# Fitting a minibinder to a ribosome-associated protein

An arginine stands midway along a helix of the target, with lysines and more arginines on either side, forming a long, positively charged ridge. Beyond it lies a short stretch rich in proline and leucine. The target is an HPF/RaiA family ribosome-associated protein from an Omnitrophica bacterium, and the binder is a helical minibinder of 90 residues.

Target sequence: MLNPLEVTFHDIHNHPKINEIIREKFEKVQTIAPDVTKVHVVIEKLSKHHQKANTACVRIDIKVPHLDDIFISEKCSEEEADLCKNVIKAFKRGKQLLREEIRRRRHRSRVPTSPEALLPDEKPEDTLVE

Starting binder sequence: SEEVKREFEELLNSLNSNLREELEDFVDDFMNWTAPLKEKKLNPTRRQFRRVYRYAVRELLPDYSPELQKVVLENYELVFDYLFSKWKSQ

Predicted structure:
């Protein structure tokens, strides 16, 4: 059917290395969510008023049936190395959020406990049964 | 310690690239989830941190592939030692 991956470069040079990284990371997303319907990666120059020169943005939109849409945005420079780094960072965050949403779909009513809740109270009671 | 880091790196190097990335994802997710303990100056003991880790193995690890689950369970103590050492050093 249709390839879920769509990559858009807006006012930024389309480096082949960045595309290769995106394909690799997309494959990891597919492994986590084989039913993914859209992964849209936008790499764009931010040239609005009051923006520092050479500012860019990496955005990722992930759509999976029955999950809330996942949106990631990372600001960076136009430098190829920085773009690559932030694509990797954005996909890492996207995978994290995707796993969390899949967990919610599977468990529905369960919210992960915060790590603080797994520690004793600040005012320790002497001798607890282990 | 440097020995635990070396042993963990050896484990990573023994894995194929997909599984290596998955293990690194688990480590990063755990560190991000536990970062508030450091920020709030809640200094858990090794025993308390083991309880946190046990929760993650029970409740969070199932979101990863069966292959990664097997790796973590077979290397339970090494992964714990690495995470605790890493958490303390940040």

The central arginine is the target's Arg99. The ridge runs from Lys92 to Arg106, with Lys25 and Lys28 on a neighboring helix, and the proline-rich stretch spans Thr113 to Pro120. The binder meets these surfaces mainly with helices 2 and 3.

Every structure and binding effect described here is predicted by computer, and none is measured. Mutations are always in the binder, and each mutant is made from, and compared with, the best design so far.

## The ridge and the proline-rich stretch

The first mutant combines D29E and P36E, both in helix 2. The binder's Asp29 only grazes the target's Gln96 and Arg99, and its Pro36 hardly reaches the target's Glu116. The predicted effect is positive, and both mutations are carried forward.

Glu29 forms a salt bridge with the target's Arg103, while Glu36 hydrogen-bonds to the target's Ser114 and rests against Pro115. The new carboxylates also come near like charges on the target, Glu100 and Glu116 respectively. Longer reach may outweigh that repulsion, and removing a proline may steady the helix, but the two contributions cannot be separated.

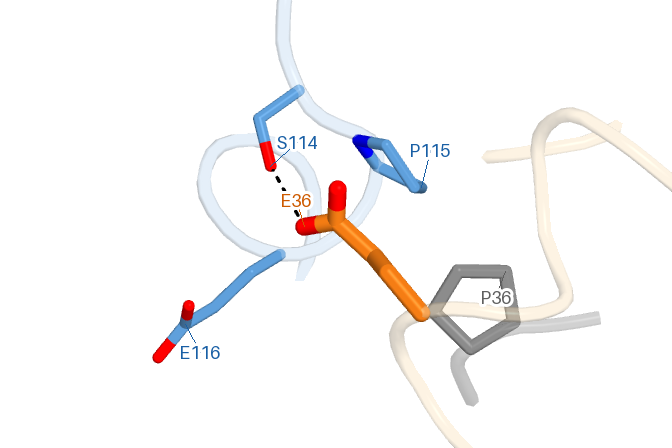
P36E beside the target's Ser114, Pro115 and Glu116, with the old side chain in gray, the new one in orange and the target's residues in blue. Throughout, dashed lines are the polar contacts of just the one model drawn; only those that persist from model to model count as bonds in the text.

Next come P44G and L60Y. The binder's Pro44, in the loop after helix 2, lies against the target's Leu119, and its Leu60, in helix 3, just brushes the target's Arg103. Together they have a neutral predicted effect, so neither is kept.

Tyr60 settles against Arg103, but Gly44 makes no lasting contact. The binder's Glu36 also loses its contacts, while its Thr34 and Leu42 pick up the target's Pro115 and Leu119. Gains and losses may simply cancel.

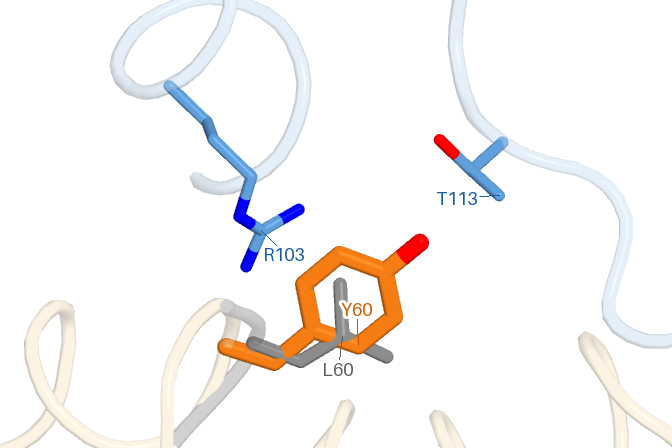
L60Y with the target's Arg103 and Thr113.

Another mutant pairs E22V with L60F. The binder's Glu22, in helix 2, is only marginally in touch with the target's Arg99, as Leu60 is with Arg103. Predicted binding is essentially unchanged, and the best design so far stands.

Val22 remains at the margin, and Phe60 leans on Arg103, much as tyrosine does. Elsewhere, the binder's Arg47 loses its salt bridge to the target's Asp126. An aromatic ring evidently fits at position 60, though a new contact alone does not guarantee a gain.

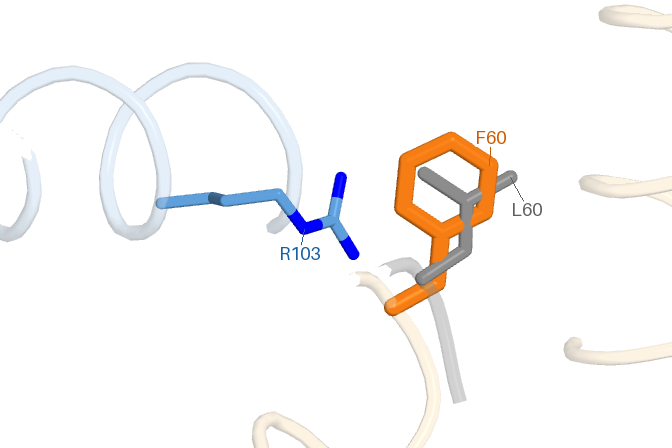
L60F with the target's Arg103.

D28F alters a helix 2 aspartate that lies against the target's Lys92 and forms a salt bridge with it. Here the predicted effect is neutral, and the mutation is set aside.

Phe28 contacts the target's Lys92 and Gln96, and the binder's Asn32 also comes to rest on Gln96. A lysine offers a hydrocarbon stem as well as a charged tip, so nonpolar contact plausibly makes up for the lost ion pair.

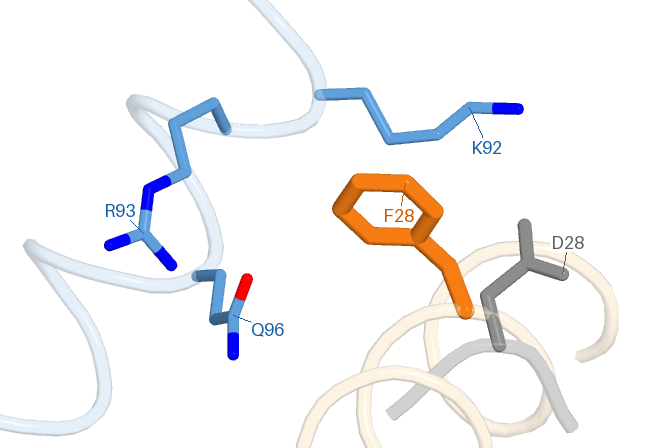
D28F among the target's Lys92, Arg93 and Gln96.

## The charged face of helix 2 and its neighbors

D25A and R51Q come together. The binder's Asp25, in helix 2, forms salt bridges with the target's Lys95 and Arg99, and its Arg51, in helix 3, lies against the target's Pro120. The predicted effect is strongly negative, and both are discarded.

The mutant cannot be placed reliably on the target, so there are no new contacts to interpret. Losing a carboxylate that faces the positive ridge is a likely cause, but shortening Arg51 could also contribute.

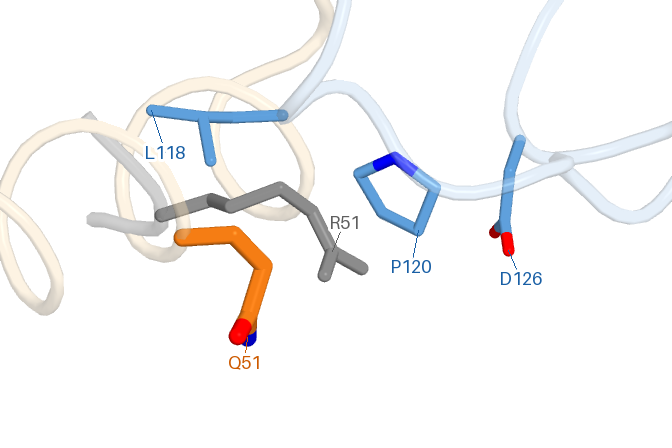
R51Q with the target's Leu118, Pro120 and Asp126.

The following mutant carries E29L and P44E. The binder's Glu29 pairs with the target's Arg103 while sitting near Glu100, and its Pro44 touches the target's Leu119. A large negative effect is predicted, and neither mutation survives.

Again the binding geometry is uncertain. One mutation removes a charge that suits the ridge, and the other puts a charge beside a nonpolar leucine. Since glycine at position 44 is tolerated in a different pairing, losing proline alone seems an insufficient explanation.

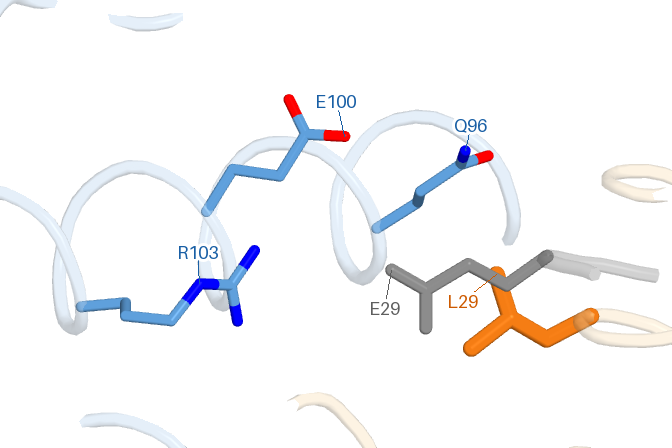
E29L with the target's Gln96, Glu100 and Arg103.

E21Q is a single mutation in helix 2, where the binder's Glu21 makes salt bridges with the target's Lys25, Lys28 and Lys95. Its predicted effect is negative, so glutamate stays.

No dependable arrangement of the complex emerges. Glutamine has nearly the size and shape of glutamate and can still form hydrogen bonds, but it is uncharged. The comparison suggests that this lysine cluster needs the negative charge itself.

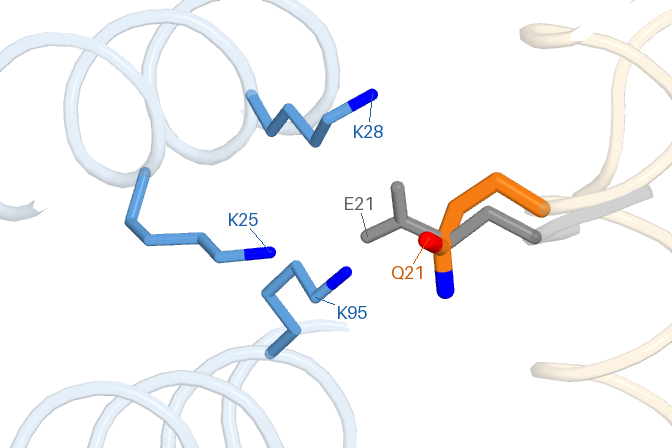
E21Q facing the target's Lys25, Lys28 and Lys95.

## The tryptophan beside the proline-rich stretch

N13D is combined with W33F. The binder's Asn13, in helix 1, has no consistent contact with the target. Its Trp33, in helix 2, lies against the target's Pro115 and Leu118 and hydrogen-bonds to the backbone of Thr113. The pair is predicted to be neutral and is not retained.

Asp13 stays clear of the target. Phe33 keeps the nonpolar contacts and adds the target's Ser114, although it lacks the indole NH needed for the hydrogen bond. The binder's Tyr55 also loses its bond to the Thr113 backbone, while the backbone of its Leu60 gains one to the target's Arg103.

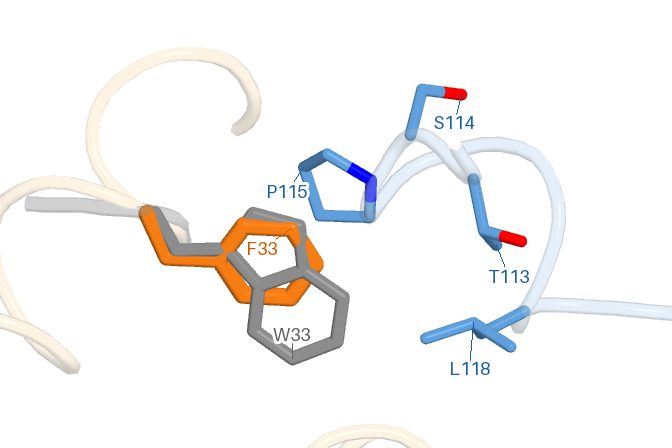
W33F with the target's Thr113, Ser114, Pro115 and Leu118.

W33F appears again, now with R6K. The binder's Arg6, in helix 1, is outside the interface, and Trp33 has the contacts just described. There is no appreciable predicted effect, and the best design so far is unchanged.

Lys6 makes no regular contact, and Phe33 sits as before. The binder's Tyr55 again loses its hydrogen bond, and so does Glu36. These two mutants suggest that an aromatic surface against the target's Pro115 and Leu118 matters more than the bonds to Thr113.

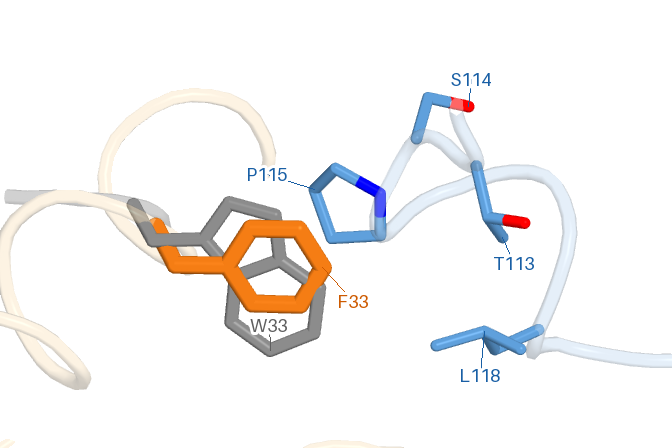
W33F, from the mutant with R6K, beside the target's Thr113, Ser114, Pro115 and Leu118.

## Around Arg99 and along the ridge

Y64F removes a hydroxyl from the binder's Tyr64, which sits in the loop after helix 3 and leans on the target's Arg99. This has a positive predicted effect, and the mutant becomes the best design so far.

Phe64 keeps the contact, while nearby charges rearrange. The binder's Glu29 switches its salt bridge from the target's Arg103 to Arg99 and is no longer close to Glu100. The binder's Asp25 gains a bridge to the target's Lys92. A ring without the hydroxyl may allow a better arrangement of ion pairs around Arg99.

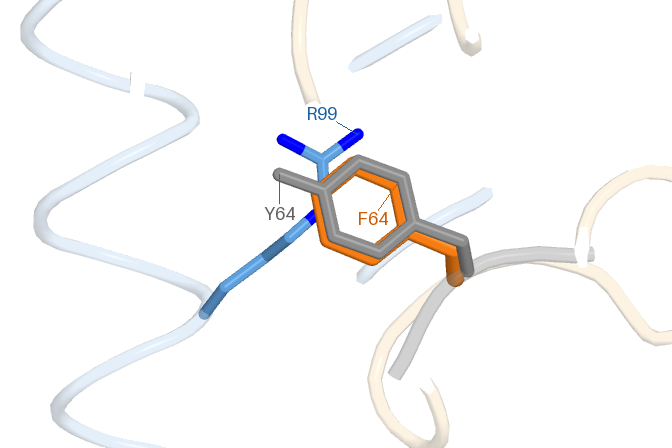
Y64F against the target's Arg99.

D28F is now tried alongside P62I. The binder's Asp28 is salt-bridged to the target's Lys92, and its Pro62, in helix 3, makes only glancing contact with the target's Arg106. The predicted effect is positive, and both mutations join the design.

Phe28 rests on Lys92 and Ile62 on Arg106, while the binder's Asp25 gives up its bridge to the target's Arg99. Isoleucine may suit the helix and the arginine's stem better than proline does. D28F alone is neutral in the earlier design, which makes it tempting to credit P62I, but the background has since changed and P62I is never tested alone.

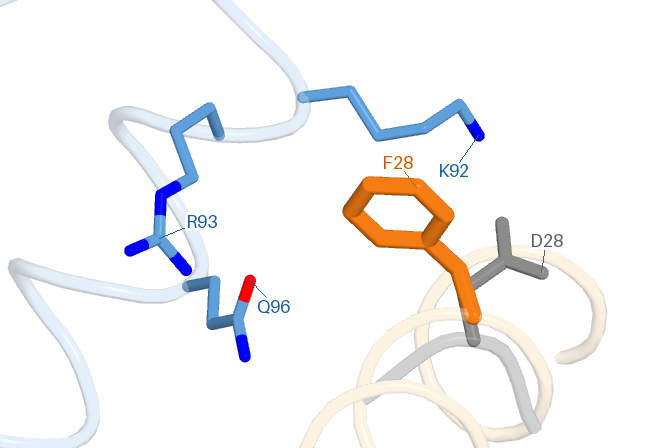
D28F, from the mutant with P62I, among the target's Lys92, Arg93 and Gln96.

F64L exchanges the binder's ring against the target's Arg99 for a branched aliphatic side chain. The prediction is a strongly negative effect, and phenylalanine remains.

Leu64 still touches Arg99, and the binder's Asp25 even regains its salt bridge there, so the contacts do not explain the loss. One possibility is that a flat ring interacts with arginine's guanidinium group in a way leucine cannot. Tyrosine shares that ring, so its smaller disadvantage would stem from the hydroxyl.

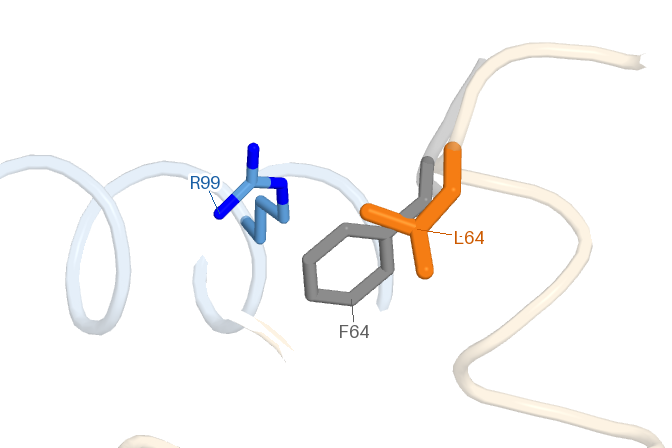
F64L against the target's Arg99.

N32R is paired with L60F. The binder's Asn32, in helix 2, hydrogen-bonds to the target's Gln96, and its Leu60 by now lies against the target's Arg103. For this combination the predicted effect is positive, and both are carried forward.

Arg32 keeps the bond to Gln96 and extends along the target's Arg93, despite their like charges. Phe60 maintains the contact with Arg103. In addition, the binder's Phe28 reaches Gln96, and the backbone of its Glu59 hydrogen-bonds to the target's Arg106. Broader coverage of the ridge may explain the gain, but neither mutation can claim it alone.

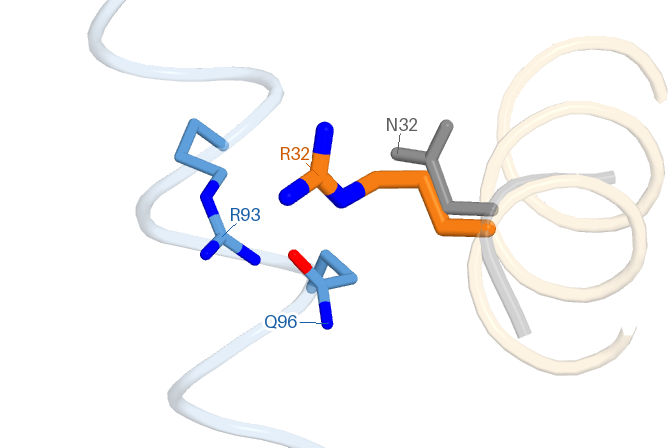
N32R with the target's Arg93 and Gln96.

## The flanks, the lysine cluster and the arginines

K40N and W87F are made together. The binder's Lys40, in helix 2, forms a salt bridge with the target's Glu116, while its Trp87, in helix 4, has no stable contact with the target. The predicted effect is negligible, and neither is adopted.

Asn40 hydrogen-bonds to Glu116, and Phe87 stays out of the interface. At this edge of the site, a neutral polar partner appears to serve about as well as a charged one.

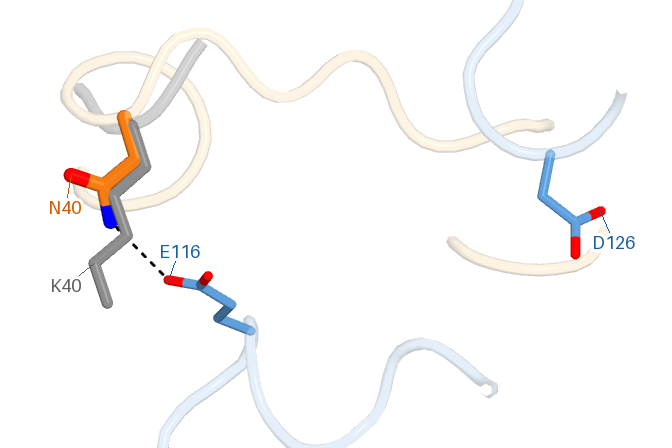
K40N with the target's Glu116 and Asp126.

E21R reverses the charge of the binder's Glu21, which bridges the target's Lys25, Lys28 and Lys95 and lies close to its Glu24. The predicted effect is large and negative, so the mutation is dropped.

The model gives no trustworthy placement for this mutant. Arginine could in principle pair with Glu24, but repulsion from the lysines probably dominates. Together with E21Q, this suggests that removing the negative charge is costly and reversing it is more so.

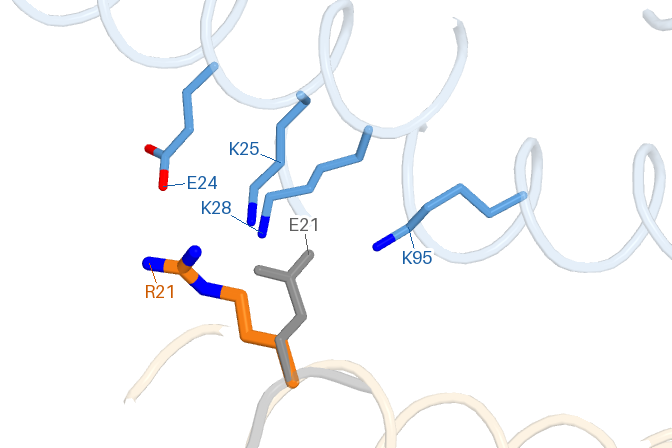
E21R, laid onto the earlier design's pose, with the target's Glu24, Lys25, Lys28 and Lys95.

D81E lengthens the binder's Asp81, a helix 4 residue with no persistent target contact. Its predicted effect is neutral, and aspartate is retained.

Glu81 does not engage the target either. A conservative change away from the interface presumably has little to act on.

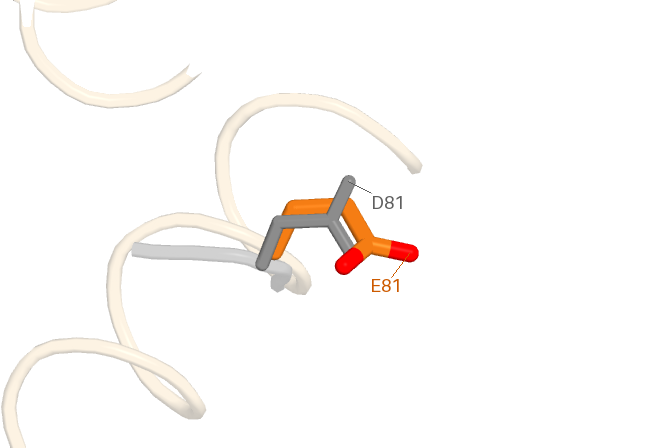
D81E, with no target residue close enough to be drawn.

L37F is combined with D63Q. The binder's Leu37, in helix 2, touches the target's Pro115 and Glu116. Its Asp63, in helix 3, forms salt bridges with the target's Arg103 and Arg106, and meets Arg99 through both close contact and a backbone hydrogen bond. The predicted effect comes out neutral, and the pair is left out.

Phe37 lies against the target's Pro115 and Leu119. Gln63 rests on Arg99 and Arg103, hydrogen-bonding to the backbone of the former and to Arg103 as well. These interactions may replace the salt bridges, or Phe37 may be offsetting a loss.

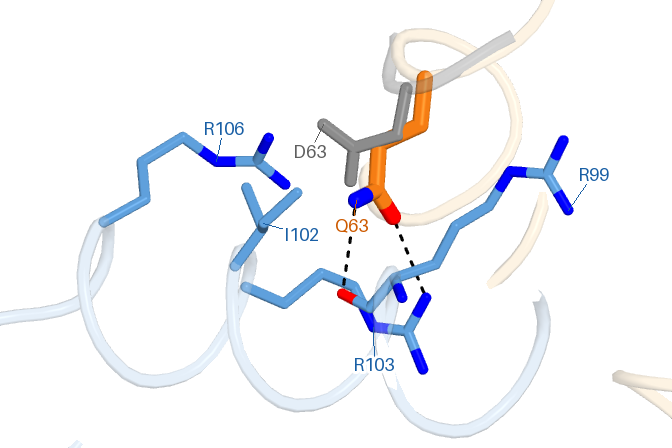
D63Q among the target's Arg99, Ile102, Arg103 and Arg106.

## The whole interface

The best design overall is the one completed by N32R and L60F. It carries D28F, D29E, N32R, P36E, L60F, P62I and Y64F. The combined predicted effect relative to the start is strongly positive, and the interface is modelled with confidence.

Final binder sequence: SEEVKREFEELLNSLNSNLREELEDFVFEFMRWTAELKEKKLNPTRRQFRRVYRYAVREFLIDFSPELQKVVLENYELVFDYLFSKWKSQ

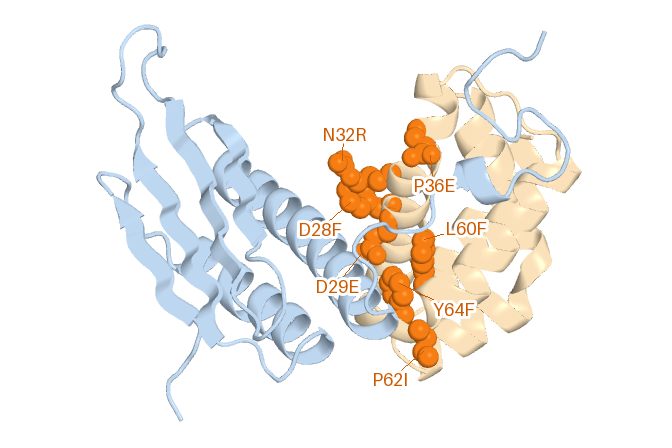
The whole final complex, with the target in pale blue, the binder in pale orange and the side chains that differ from the start as orange spheres.

The predictions favor a binder that meets the target's positive surface with well-placed carboxylates. The clearest case is the binder's Glu21, facing the target's Lys25, Lys28 and Lys95. The binder's Asp25 and Glu29 continue the pattern toward the target's Lys92, Lys95 and Arg99, although the evidence for them comes from double mutants. Its Asp63 pairs with the target's Arg103 and Arg106, but glutamine is tolerated there alongside L37F.

The ridge also accepts rings. Against the target's Arg99, phenylalanine at binder position 64 is favored over tyrosine and strongly over leucine. The binder's Phe28, Arg32, Phe60 and Ile62 belong to favorable combinations without being individually established. At the proline-rich stretch, the models support an aromatic residue at binder position 33 and nonpolar neighbors at 37 and 44, against the target's Pro115, Leu118 and Leu119, with a polar partner for the target's Glu116 at position 40.

The predictions argue against neutralizing or reversing the charge at binder position 21, giving up the ring at 64, and making the paired changes D25A with R51Q or E29L with P44E. The mutations tried in helices 1 and 4, which make no lasting contact with the target, bring no predicted gain.